# Designing a nanobody against a DUF6984 protein

The target is a DUF6984 domain-containing protein from Pseudomonadota.

Target sequence: MNFLLSDNEKNLILAISSQLNRKNGDQLRADLKNARVESRTSDGSRVSFDILGYERPQYRGQHPYEVEGKLTDEDGGELSVLLYADENDRLLELEIIRWDGNDLINPNWGALSLYK

Its site spans several strands and neighboring loops, mixing hydrophobic and aromatic side chains with charged ones.

Starting nanobody: QVQLVESGGGLVQPGGSLRLSCAASGFDYEGERIRIMGWFRQAPGQGLEAVAAIHTLTDLTYYADSVKGRFTISRDNSKNTLYLQMNSLRAEDTAVYYCAAAYYSGNLRPEDFEYWGQGTLVTVSS

Structure prediction before any mutation:
């Protein structure tokens, strides 16, 4: 289903949540339980989420969770991963960043590392 | 709307230094949605090349291989200003330098940037 999170997306969000303080981690895990994919770019570099039962404000203030991911693409390109929350600290968007002018190919999720 | 104005270009000898500034104005919801600011350059007869970029929310940085160790990108949020410190300048750094801003970090392609300055010329010559 296009609206289901992939295992990689779920596992990333869970891993990020375990590195946050208890309150923020608990909120992120609760949001993940109710999350659906609102949209994905064709290469998967941006994934926007809806949260069942939550009416997201039209004003879309944003801030990254304070845990960043790093991994490599299929061709060895360096990737950064950011997870964003909205102004109410609710799960908003996942972004995979490749800053060498090349398109995202197929991230090696097995190489994922997280840091603060 | 966000507007970008570059300054600091000029003529400099090889091995010299320049600091480029990009004054940003017009911040509102649109400005708060900007995730990346950066510098592109275009030498005569060449396409646009990403030089350096900075993520506005995390300060994650990028540098092209050709400028690593010589150029430094930075921001002063209190003045809404982006800087590019250019040291150890070489003739091949001669170009028009553009400040740019984008809603998404992407892969630093020019077509992904929403706002552009008018450019400032840097000439590195003996």
């Amino acid at each position: 289903m296009n609206f289901l999170l992939s295992d990689n997306e779920k596992n990333l969000i869970l891993a990020i949540s375990s590195q946050l303080n208890r309150k923020n981690g608990d909120q992120l895990r609760a949001d993940l339980k109710n999350a659906r994919v609102e949209s994905r770019t064709s290469d998967g570099s941006r994934v926007s989420f809806d949260i069942l039962g939550y009416e997201r404000p039209q004003y879309r203030g944003q801030h990254p969770y304070e845990v960043e991911g790093k991994l490599t693409d299929e061709d060895g390109g360096e990737l950064s991963v950011l997870l964003y929350a909205d102004e109410n600290d609710r799960l908003l968007e996942l972004e995979i960043i490749r800053w060498d002018g090349n398109d995202l190919i197929n991230p090696n999720w097995g190489a994922l590392s997280l840091y603060k | 709307q966000v507007q970008l104005v570059e300054s600091g270009g000029g003529l400099v000898q090889p091995g010299g230094s320049l600091r480029l500034s990009c004054a940003a104005s017009g911040f509102d919801y649109e400005g708060e949605r900007i995730r990346i600011m950066g510098w592109f350059r275009q030498a005569p007869g060449q396409g646009l090349e990403a030089v350096a970029a900075i993520h506005t929310l995390t300060d994650l940085t990028y540098y092209a291989d050709s400028v690593k160790g010589r150029f430094t990108i930075s921001r002063d949020n209190s003045k809404n200003t982006l800087y590019l410190q250019m040291n150890s300048l070489r003739a091949e750094d001669t170009a028009v330098y553009y400040c740019a801003a984008a809603y998404y970090s992407g892969n630093l392609r020019p077509e992904d940037f929403e706002y552009w300055g008018q450019g400032t010329l840097v000439t590195v010559s003996s």

Nothing here is measured in an assay: structures and effects on binding alike are a model's predictions. Numbering runs sequentially along each chain, and residues belong to the nanobody unless marked as the target's. Each variant is compared with the parent sequence, the best design so far, and its substitutions are dropped unless stated otherwise.

## Variant 1

What happens with leucine in place of Arg35, valine in place of Ile54, phenylalanine in place of Tyr62 and leucine in place of Arg109? Arg35 forms salt bridges with target Glu93 and Glu95, and Arg109 with target Asp103. Tyr62 rests against target Trp99, which Ile54 only grazes.

The set is predicted to destabilize the complex greatly, and no reliable pose emerges. Stripping positive partners from three acidic groups is a likely cause.

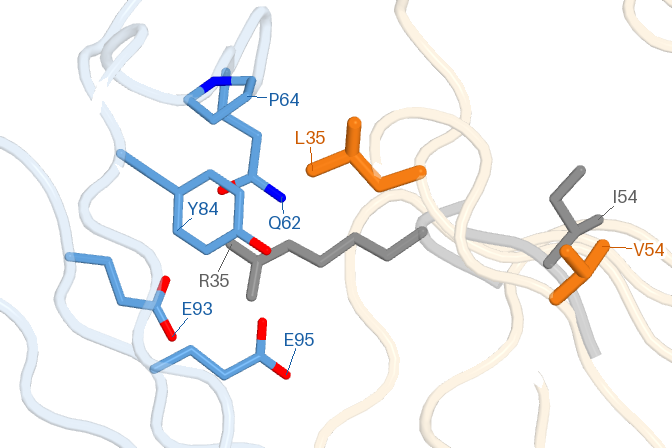
Leucine in place of Arg35 and valine in place of Ile54 near target Glu93 and Glu95, with old side chains gray, new ones orange and target residues blue. Dashes in these pictures mark polar contacts in a single prediction; a bond that most other predictions lack is treated as absent in the text.

## Variant 2

What follows from phenylalanine in place of His55, alanine in place of Thr61, isoleucine in place of Ser105 and phenylalanine in place of Leu108? His55 hydrogen-bonds to target Tyr84, and Ser105 to target Glu95. All four touch target Trp99, Thr61 only faintly.

Predicted affinity is far lower, and the nanobody cannot be placed with confidence. Lost hydrogen bonds and added bulk may both contribute.

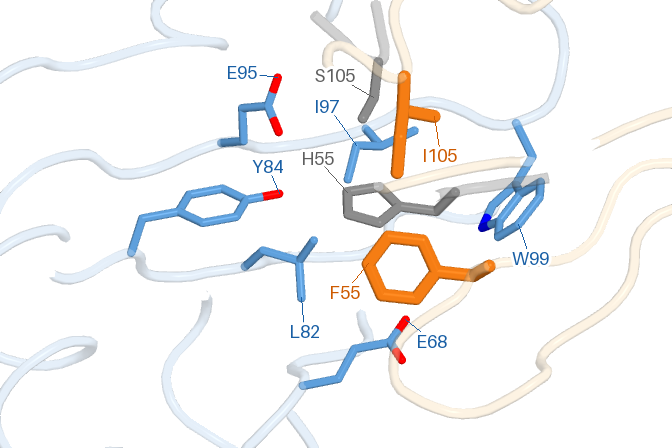
Phenylalanine in place of His55 and isoleucine in place of Ser105, with target Tyr84, Glu95 and Trp99.

## Variant 3

How do tyrosine in place of Leu60 and glycine in place of Ser105 fare? Both original residues contact target Trp99, and Ser105 also meets target Glu95 and Ile97.

The pair is computed to be strongly unfavorable. Tyr60 gains a hydrogen bond to target Tyr115, but Gly105 keeps only a backbone bond to target Glu95, while Ile36 and Leu108 lose target Trp99. Looser packing around that tryptophan probably outweighs the gain.

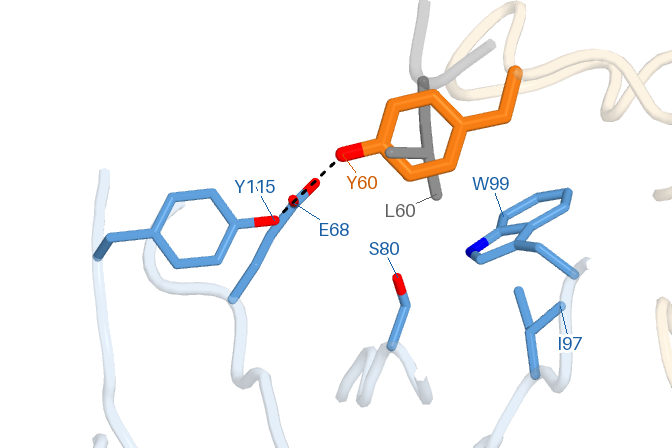
Tyrosine in place of Leu60, with target Ser80, Trp99 and Tyr115.

## Variant 4

What about phenylalanine in place of Tyr29 and serine in place of Asn107? Tyr29 lies against target Tyr59, while Asn107 hydrogen-bonds to target Gly101 and Asp103.

This variant is predicted to be severely damaging and yields no dependable pose. A weaker hold on the target loop is possible, but the contacts leave so large an effect unexplained.

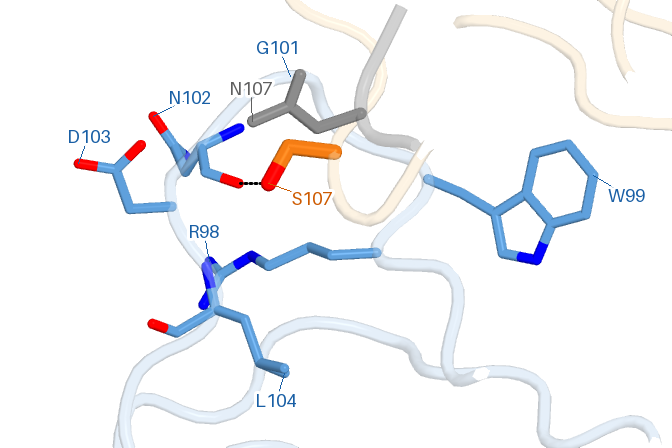
Serine in place of Asn107, with target Gly101, Asn102 and Asp103.

## Variant 5

What comes of alanine in place of Tyr29, isoleucine in place of Tyr62, arginine in place of Ser105 and lysine in place of Arg109? Their respective target partners include Tyr59, Trp99, Glu95 and Asp103.

Predicted affinity is much lower, with the binding geometry unresolved. Two aromatic rings disappear, and arginine may crowd the space serine occupies.

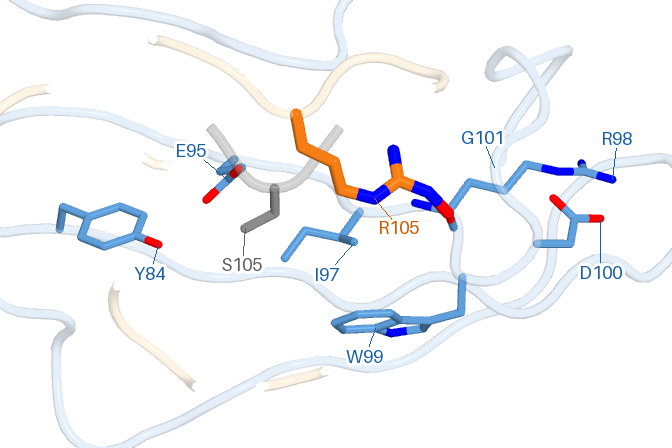
Arginine in place of Ser105, with target Glu95, Ile97 and Trp99.

## Variant 6

How does the complex respond to lysine in place of Arg35 and alanine in place of Ser105? Arg35 engages target Gln62, Tyr84, Glu93 and Glu95, and the Ser105 hydroxyl also bonds to that last glutamate.

The substitutions are predicted to destabilize it sharply. Lys35 retains only the bridge to target Glu93 and sits near the like-charged target Arg46. Ala105 keeps a backbone bond to target Glu95 and contact with target Ile97. Lysine's single amine probably cannot reproduce the network of arginine's broad guanidinium group.

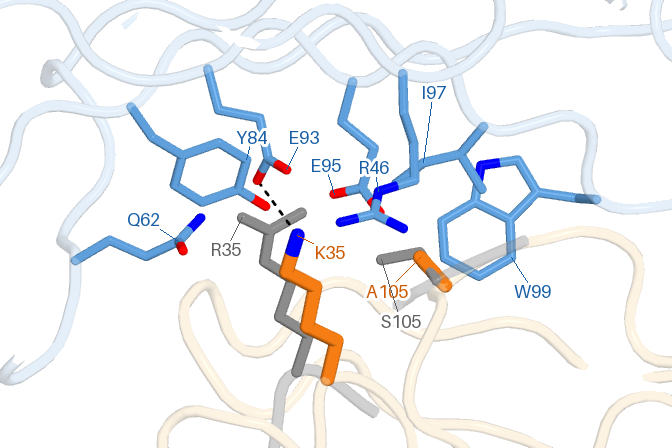
Lysine in place of Arg35 and alanine in place of Ser105, with target Arg46, Glu93 and Glu95.

## Variant 7

What do valine in place of Arg35 and lysine in place of Asn107 do? Arg35 pairs with target Glu93 and Glu95, and Asn107 holds the loop around target Asp103.

Together they are computed to be highly unfavorable, leaving no trustworthy pose. Valine cannot form salt bridges, which again suggests that Arg35 matters, although Lys107 may share the blame.

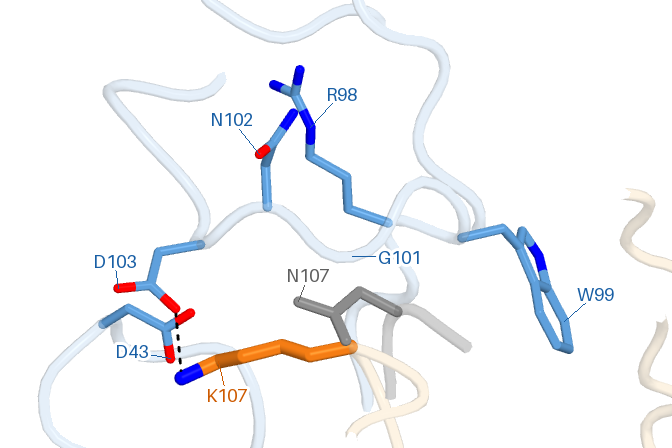
Lysine in place of Asn107, with target Gly101 and Asp103.

## Variant 8

What results from leucine in place of Thr58 and methionine in place of Ser105? Thr58 sits against target Pro64 and Leu82, while Ser105 bonds to target Glu95 and Trp99.

Predicted affinity is lower. Leu58 keeps the same partners, and Met105 lies across target Glu95, Ile97 and Trp99 but retains only the backbone bond to the glutamate. Ile36 also loses target Trp99. The extra hydrophobic bulk apparently does not repay these losses.

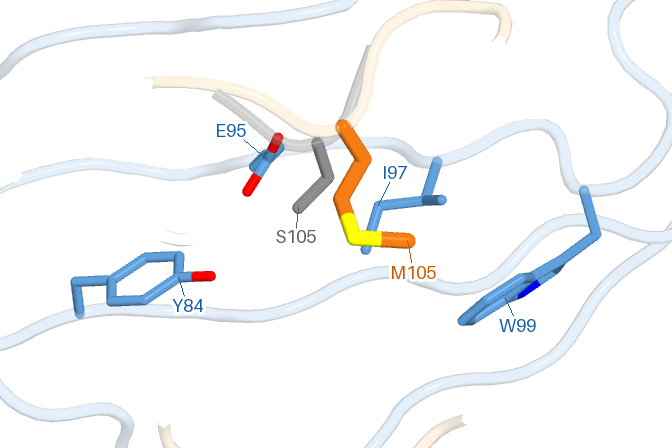
Methionine in place of Ser105, with target Glu95, Ile97 and Trp99.

## Variant 9

How do phenylalanine in place of Tyr62 and glycine in place of Ser105 perform? Both original side chains touch target Trp99, and the serine also reaches target Glu95 and Ile97.

The pair is predicted to be damaging. Phe62 preserves the tryptophan contact, whereas Gly105 keeps just a backbone bond to target Glu95, making the missing side chain the likelier cause.

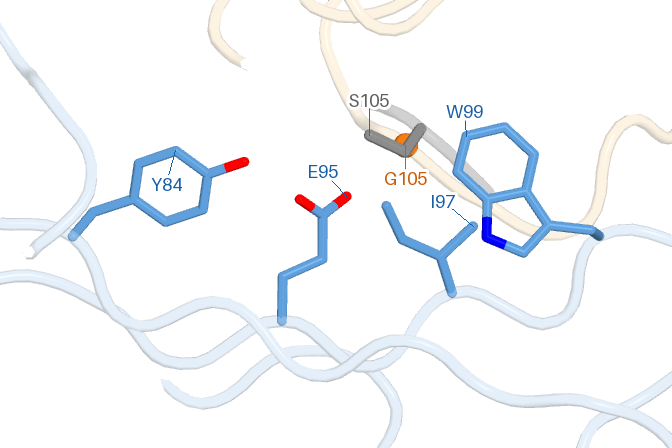
Glycine in place of Ser105, with target Glu95, Ile97 and Trp99.

## Variant 10

What happens with valine in place of Thr58 and serine in place of Gly106? Thr58 contacts target Pro64 and Leu82, while Gly106 merely brushes target Arg98 and its neighbors.

Predicted affinity is higher, and this becomes the parent sequence. Val58 keeps both nonpolar partners, which plausibly prefer a methyl to a hydroxyl. Ser106 hydrogen-bonds to target Asp43 and pairs backbones with target Arg98, although Ser105 loses its bonds to target Glu95. Either substitution could supply the benefit.

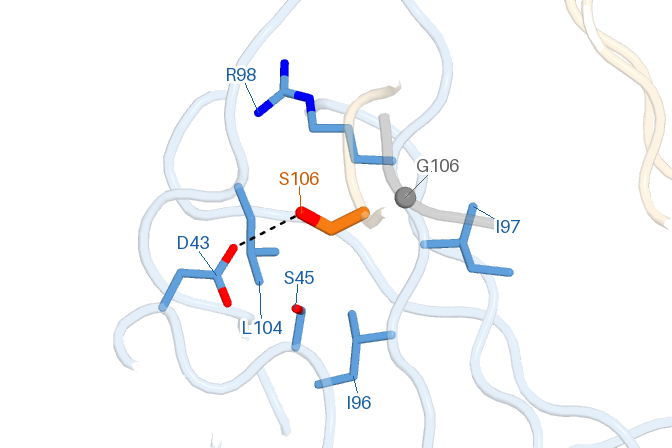
Serine in place of Gly106, with target Asp43 and Arg98.

## Variant 11

What follows from asparagine in place of Arg35, threonine in place of Leu57, and tryptophan in place of both Leu60 and Thr61? Arg35 bridges the target glutamates, and Leu57 touches target Gln62, Pro64 and Tyr84. Leu60 meets target Ile97 and Trp99, while Thr61 hardly participates.

The combination is predicted to destabilize the complex severely, with no credible pose. Lost salt bridges and two bulky new rings are plausible causes.

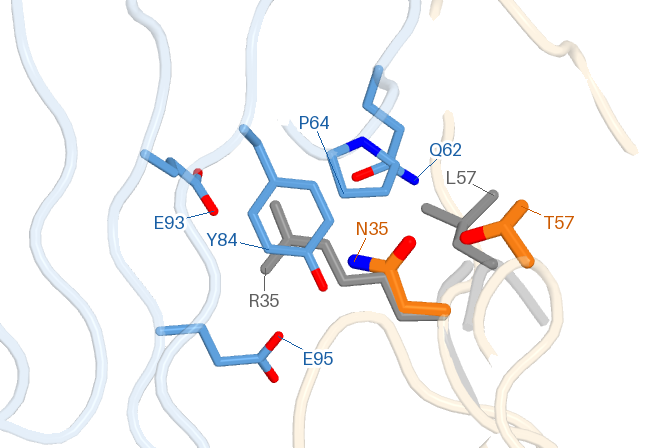
Asparagine in place of Arg35 and threonine in place of Leu57, overlaid on the parent's pose, with target Pro64, Glu93 and Glu95.

## Variant 12

What about tyrosine in place of His55, asparagine in place of Val58, lysine in place of Ser105 and glutamine in place of Ser106? His55 and Val58 share target Leu82, Ser105 bonds to target Trp99, and Ser106 to target Asp43 and Arg98.

This set is computed to be very unfavorable, and its placement is uncertain. Every side chain grows, so crowding is a reasonable guess.

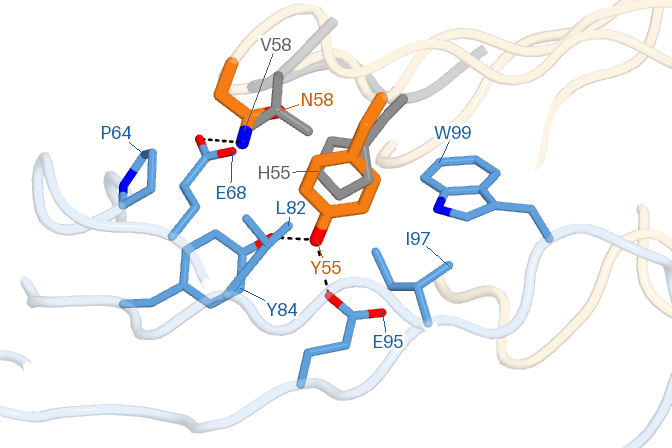
Tyrosine in place of His55 and asparagine in place of Val58, with target Pro64, Leu82 and Tyr84.

## Variant 13

How do arginine in place of Tyr104 and tyrosine in place of Leu108 fare? Tyr104 leans on target Thr41 and Arg46, and Leu108 on target Trp99.

Predicted affinity is far lower. Arg104 only skims target Asp43 and Asp103, while Tyr108 trades packing against target Trp99 for a bond to its backbone and contact with target Gly101. Lost packing, perhaps with repulsion from target Arg46, could explain the drop.

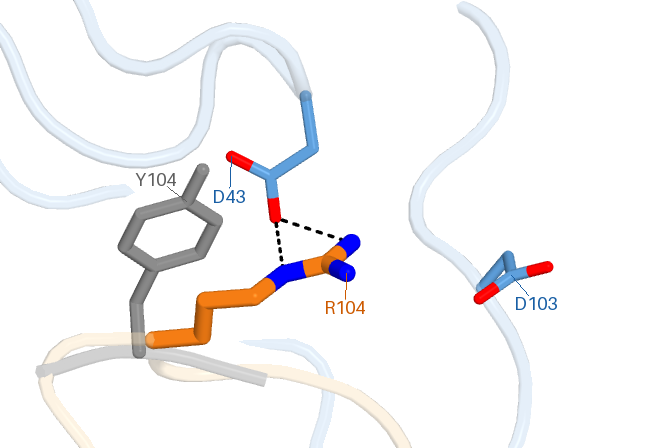
Arginine in place of Tyr104, with the parent overlaid on the new pose beside target Asp43 and Asp103.

## Variant 14

What comes of leucine in place of His55 and tryptophan in place of Tyr104? His55 bonds to target Tyr84 and touches target Leu82 and Trp99. Tyr104 contacts target Thr41 and Arg46.

The variant is predicted to be highly damaging, and no convincing pose appears. Leucine cannot supply histidine's hydrogen bond, and the larger ring at 104 may fit poorly.

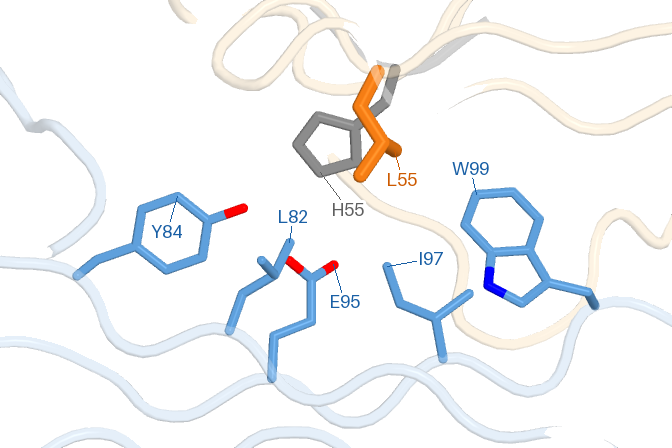
Leucine in place of His55, with target Leu82, Tyr84 and Trp99.

## Variant 15

What do aspartate in place of Glu32 and serine in place of Asn107 do? The Glu32 backbone bonds to target Gln62, and Asn107 to target Asp103.

The pair is predicted to be tolerated, with no clear gain, so the parent sequence stays. Contacts with target Gln62 fade, but Ser107 and Ser106 bond to the backbones of target Leu104 and Ile96, respectively, perhaps compensating.

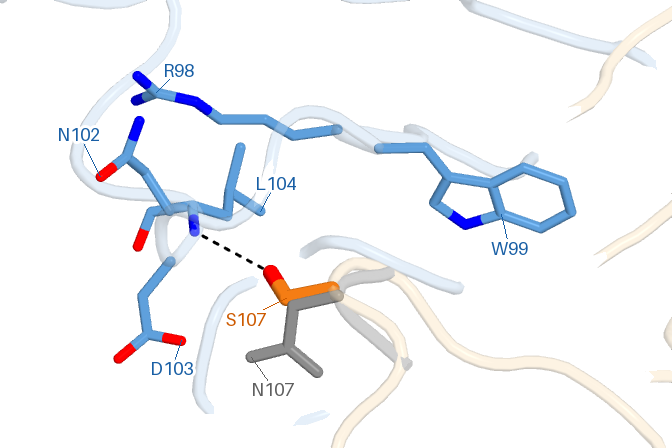
Serine in place of Asn107, with target Asp103 and Leu104.

## Variant 16

What results from tyrosine in place of Gly31 and glycine in place of Ser106? Gly31 has no lasting target contact, while Ser106 bonds to target Asp43 and Arg98.

Predicted affinity is about the same, and neither substitution is kept. Tyr31 finds no partner, Gly106 bonds through its backbone to target Trp99, and Ser105 regains target Glu95. The loop seems to have alternative hydrogen-bond arrangements of similar value.

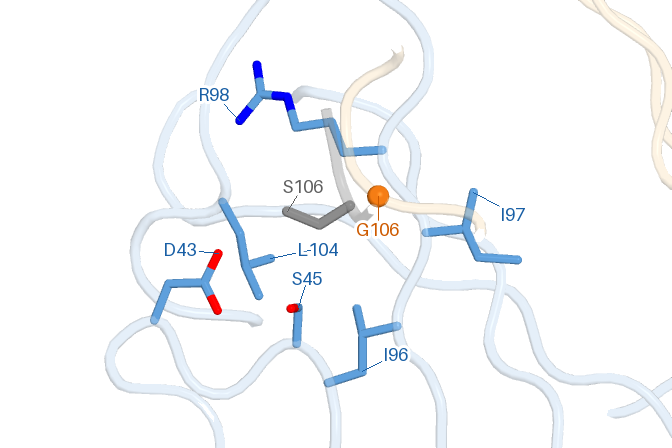
Glycine in place of Ser106, with target Asp43 and Arg98.

## Variant 17

How do phenylalanine in place of Tyr29 and glutamate in place of Gly31 perform? Tyr29 rests on target Tyr59, and Gly31 has no steady partner.

They are predicted to stabilize the complex, and both join the parent sequence. Their own contacts do not explain why: Phe29 scarcely reaches target Tyr59, and Glu31 touches nothing consistently. The effect may be indirect, since Ser105 and Ser106 gain hydrogen bonds to target Glu95.

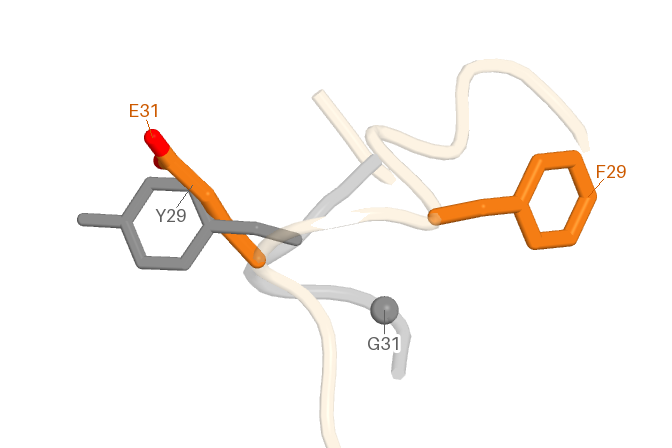
Phenylalanine in place of Tyr29 and glutamate in place of Gly31, with the parent overlaid on the new pose and no target residue near enough to draw.

## Variant 18

What happens with glycine in place of Arg33, tryptophan in place of Leu57, alanine in place of Ser105 and isoleucine in place of Leu108? Arg33 grazes target Gln62, Leu57 touches target Pro64, Ser105 bonds to target Glu95 and Trp99, and Leu108 lies against that tryptophan.

The set is predicted to be advantageous and is carried forward. Trp57 spreads over target Gln62, His63, Pro64 and Tyr84. Ala105 keeps both backbone bonds and contacts target Ile97, Ile108 retains target Trp99, and Gly33 stays peripheral. The broad new ring is a plausible contributor, though its effect is not isolated.

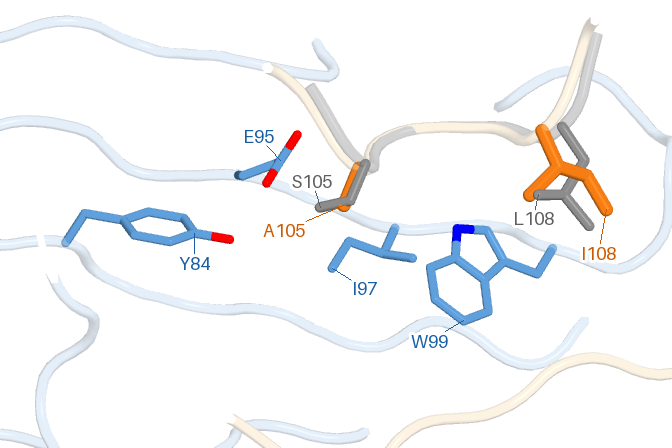
Alanine in place of Ser105 and isoleucine in place of Leu108, with target Glu95, Ile97 and Trp99.

## What this target wants

Variant 18 is the best design overall, with a confidently modelled interface and far higher predicted affinity than the start. It accumulates Phe29, Glu31, Gly33, Trp57, Val58, Ala105, Ser106 and Ile108.

Final sequence: QVQLVESGGGLVQPGGSLRLSCAASGFDFEEEGIRIMGWFRQAPGQGLEAVAAIHTWVDLTYYADSVKGRFTISRDNSKNTLYLQMNSLRAEDTAVYYCAAAYYASNIRPEDFEYWGQGTLVTVSS

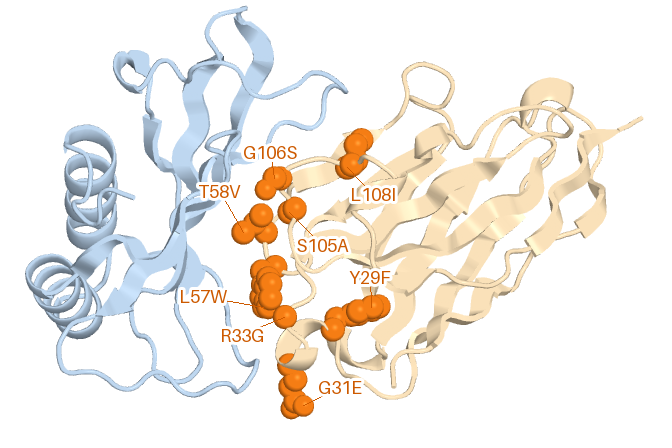
The final complex, with the target pale blue, the nanobody pale orange and side chains that differ from the start as orange spheres.

The predictions favor keeping the polar anchors: Arg35 against target Glu93 and Glu95, His55 against target Tyr84, and Arg109 against target Asp103. Every variant replacing one is computed to be strongly unfavorable, although each also carries other substitutions.

Around these, they favor hydrophobic and aromatic packing. Ile36, Leu60, Tyr62 and leucine or isoleucine at 108 surround target Trp99. Trp57 covers target Pro64 and its neighbors, Val58 meets target Leu82, and Tyr104 lies against target Arg46.

At nanobody positions 105 and 106, the predictions favor small residues that permit backbone hydrogen bonds: serine or alanine at 105, and serine or glycine at 106. Context matters too, since Phe29 and Ser107 are predicted to be damaging together in the starting design, yet appear separately in favorable or tolerated variants. The predictions argue against glycine or bulky residues at 105, against disturbing the packing around target Trp99, and against treating lysine as a stand-in for Arg35.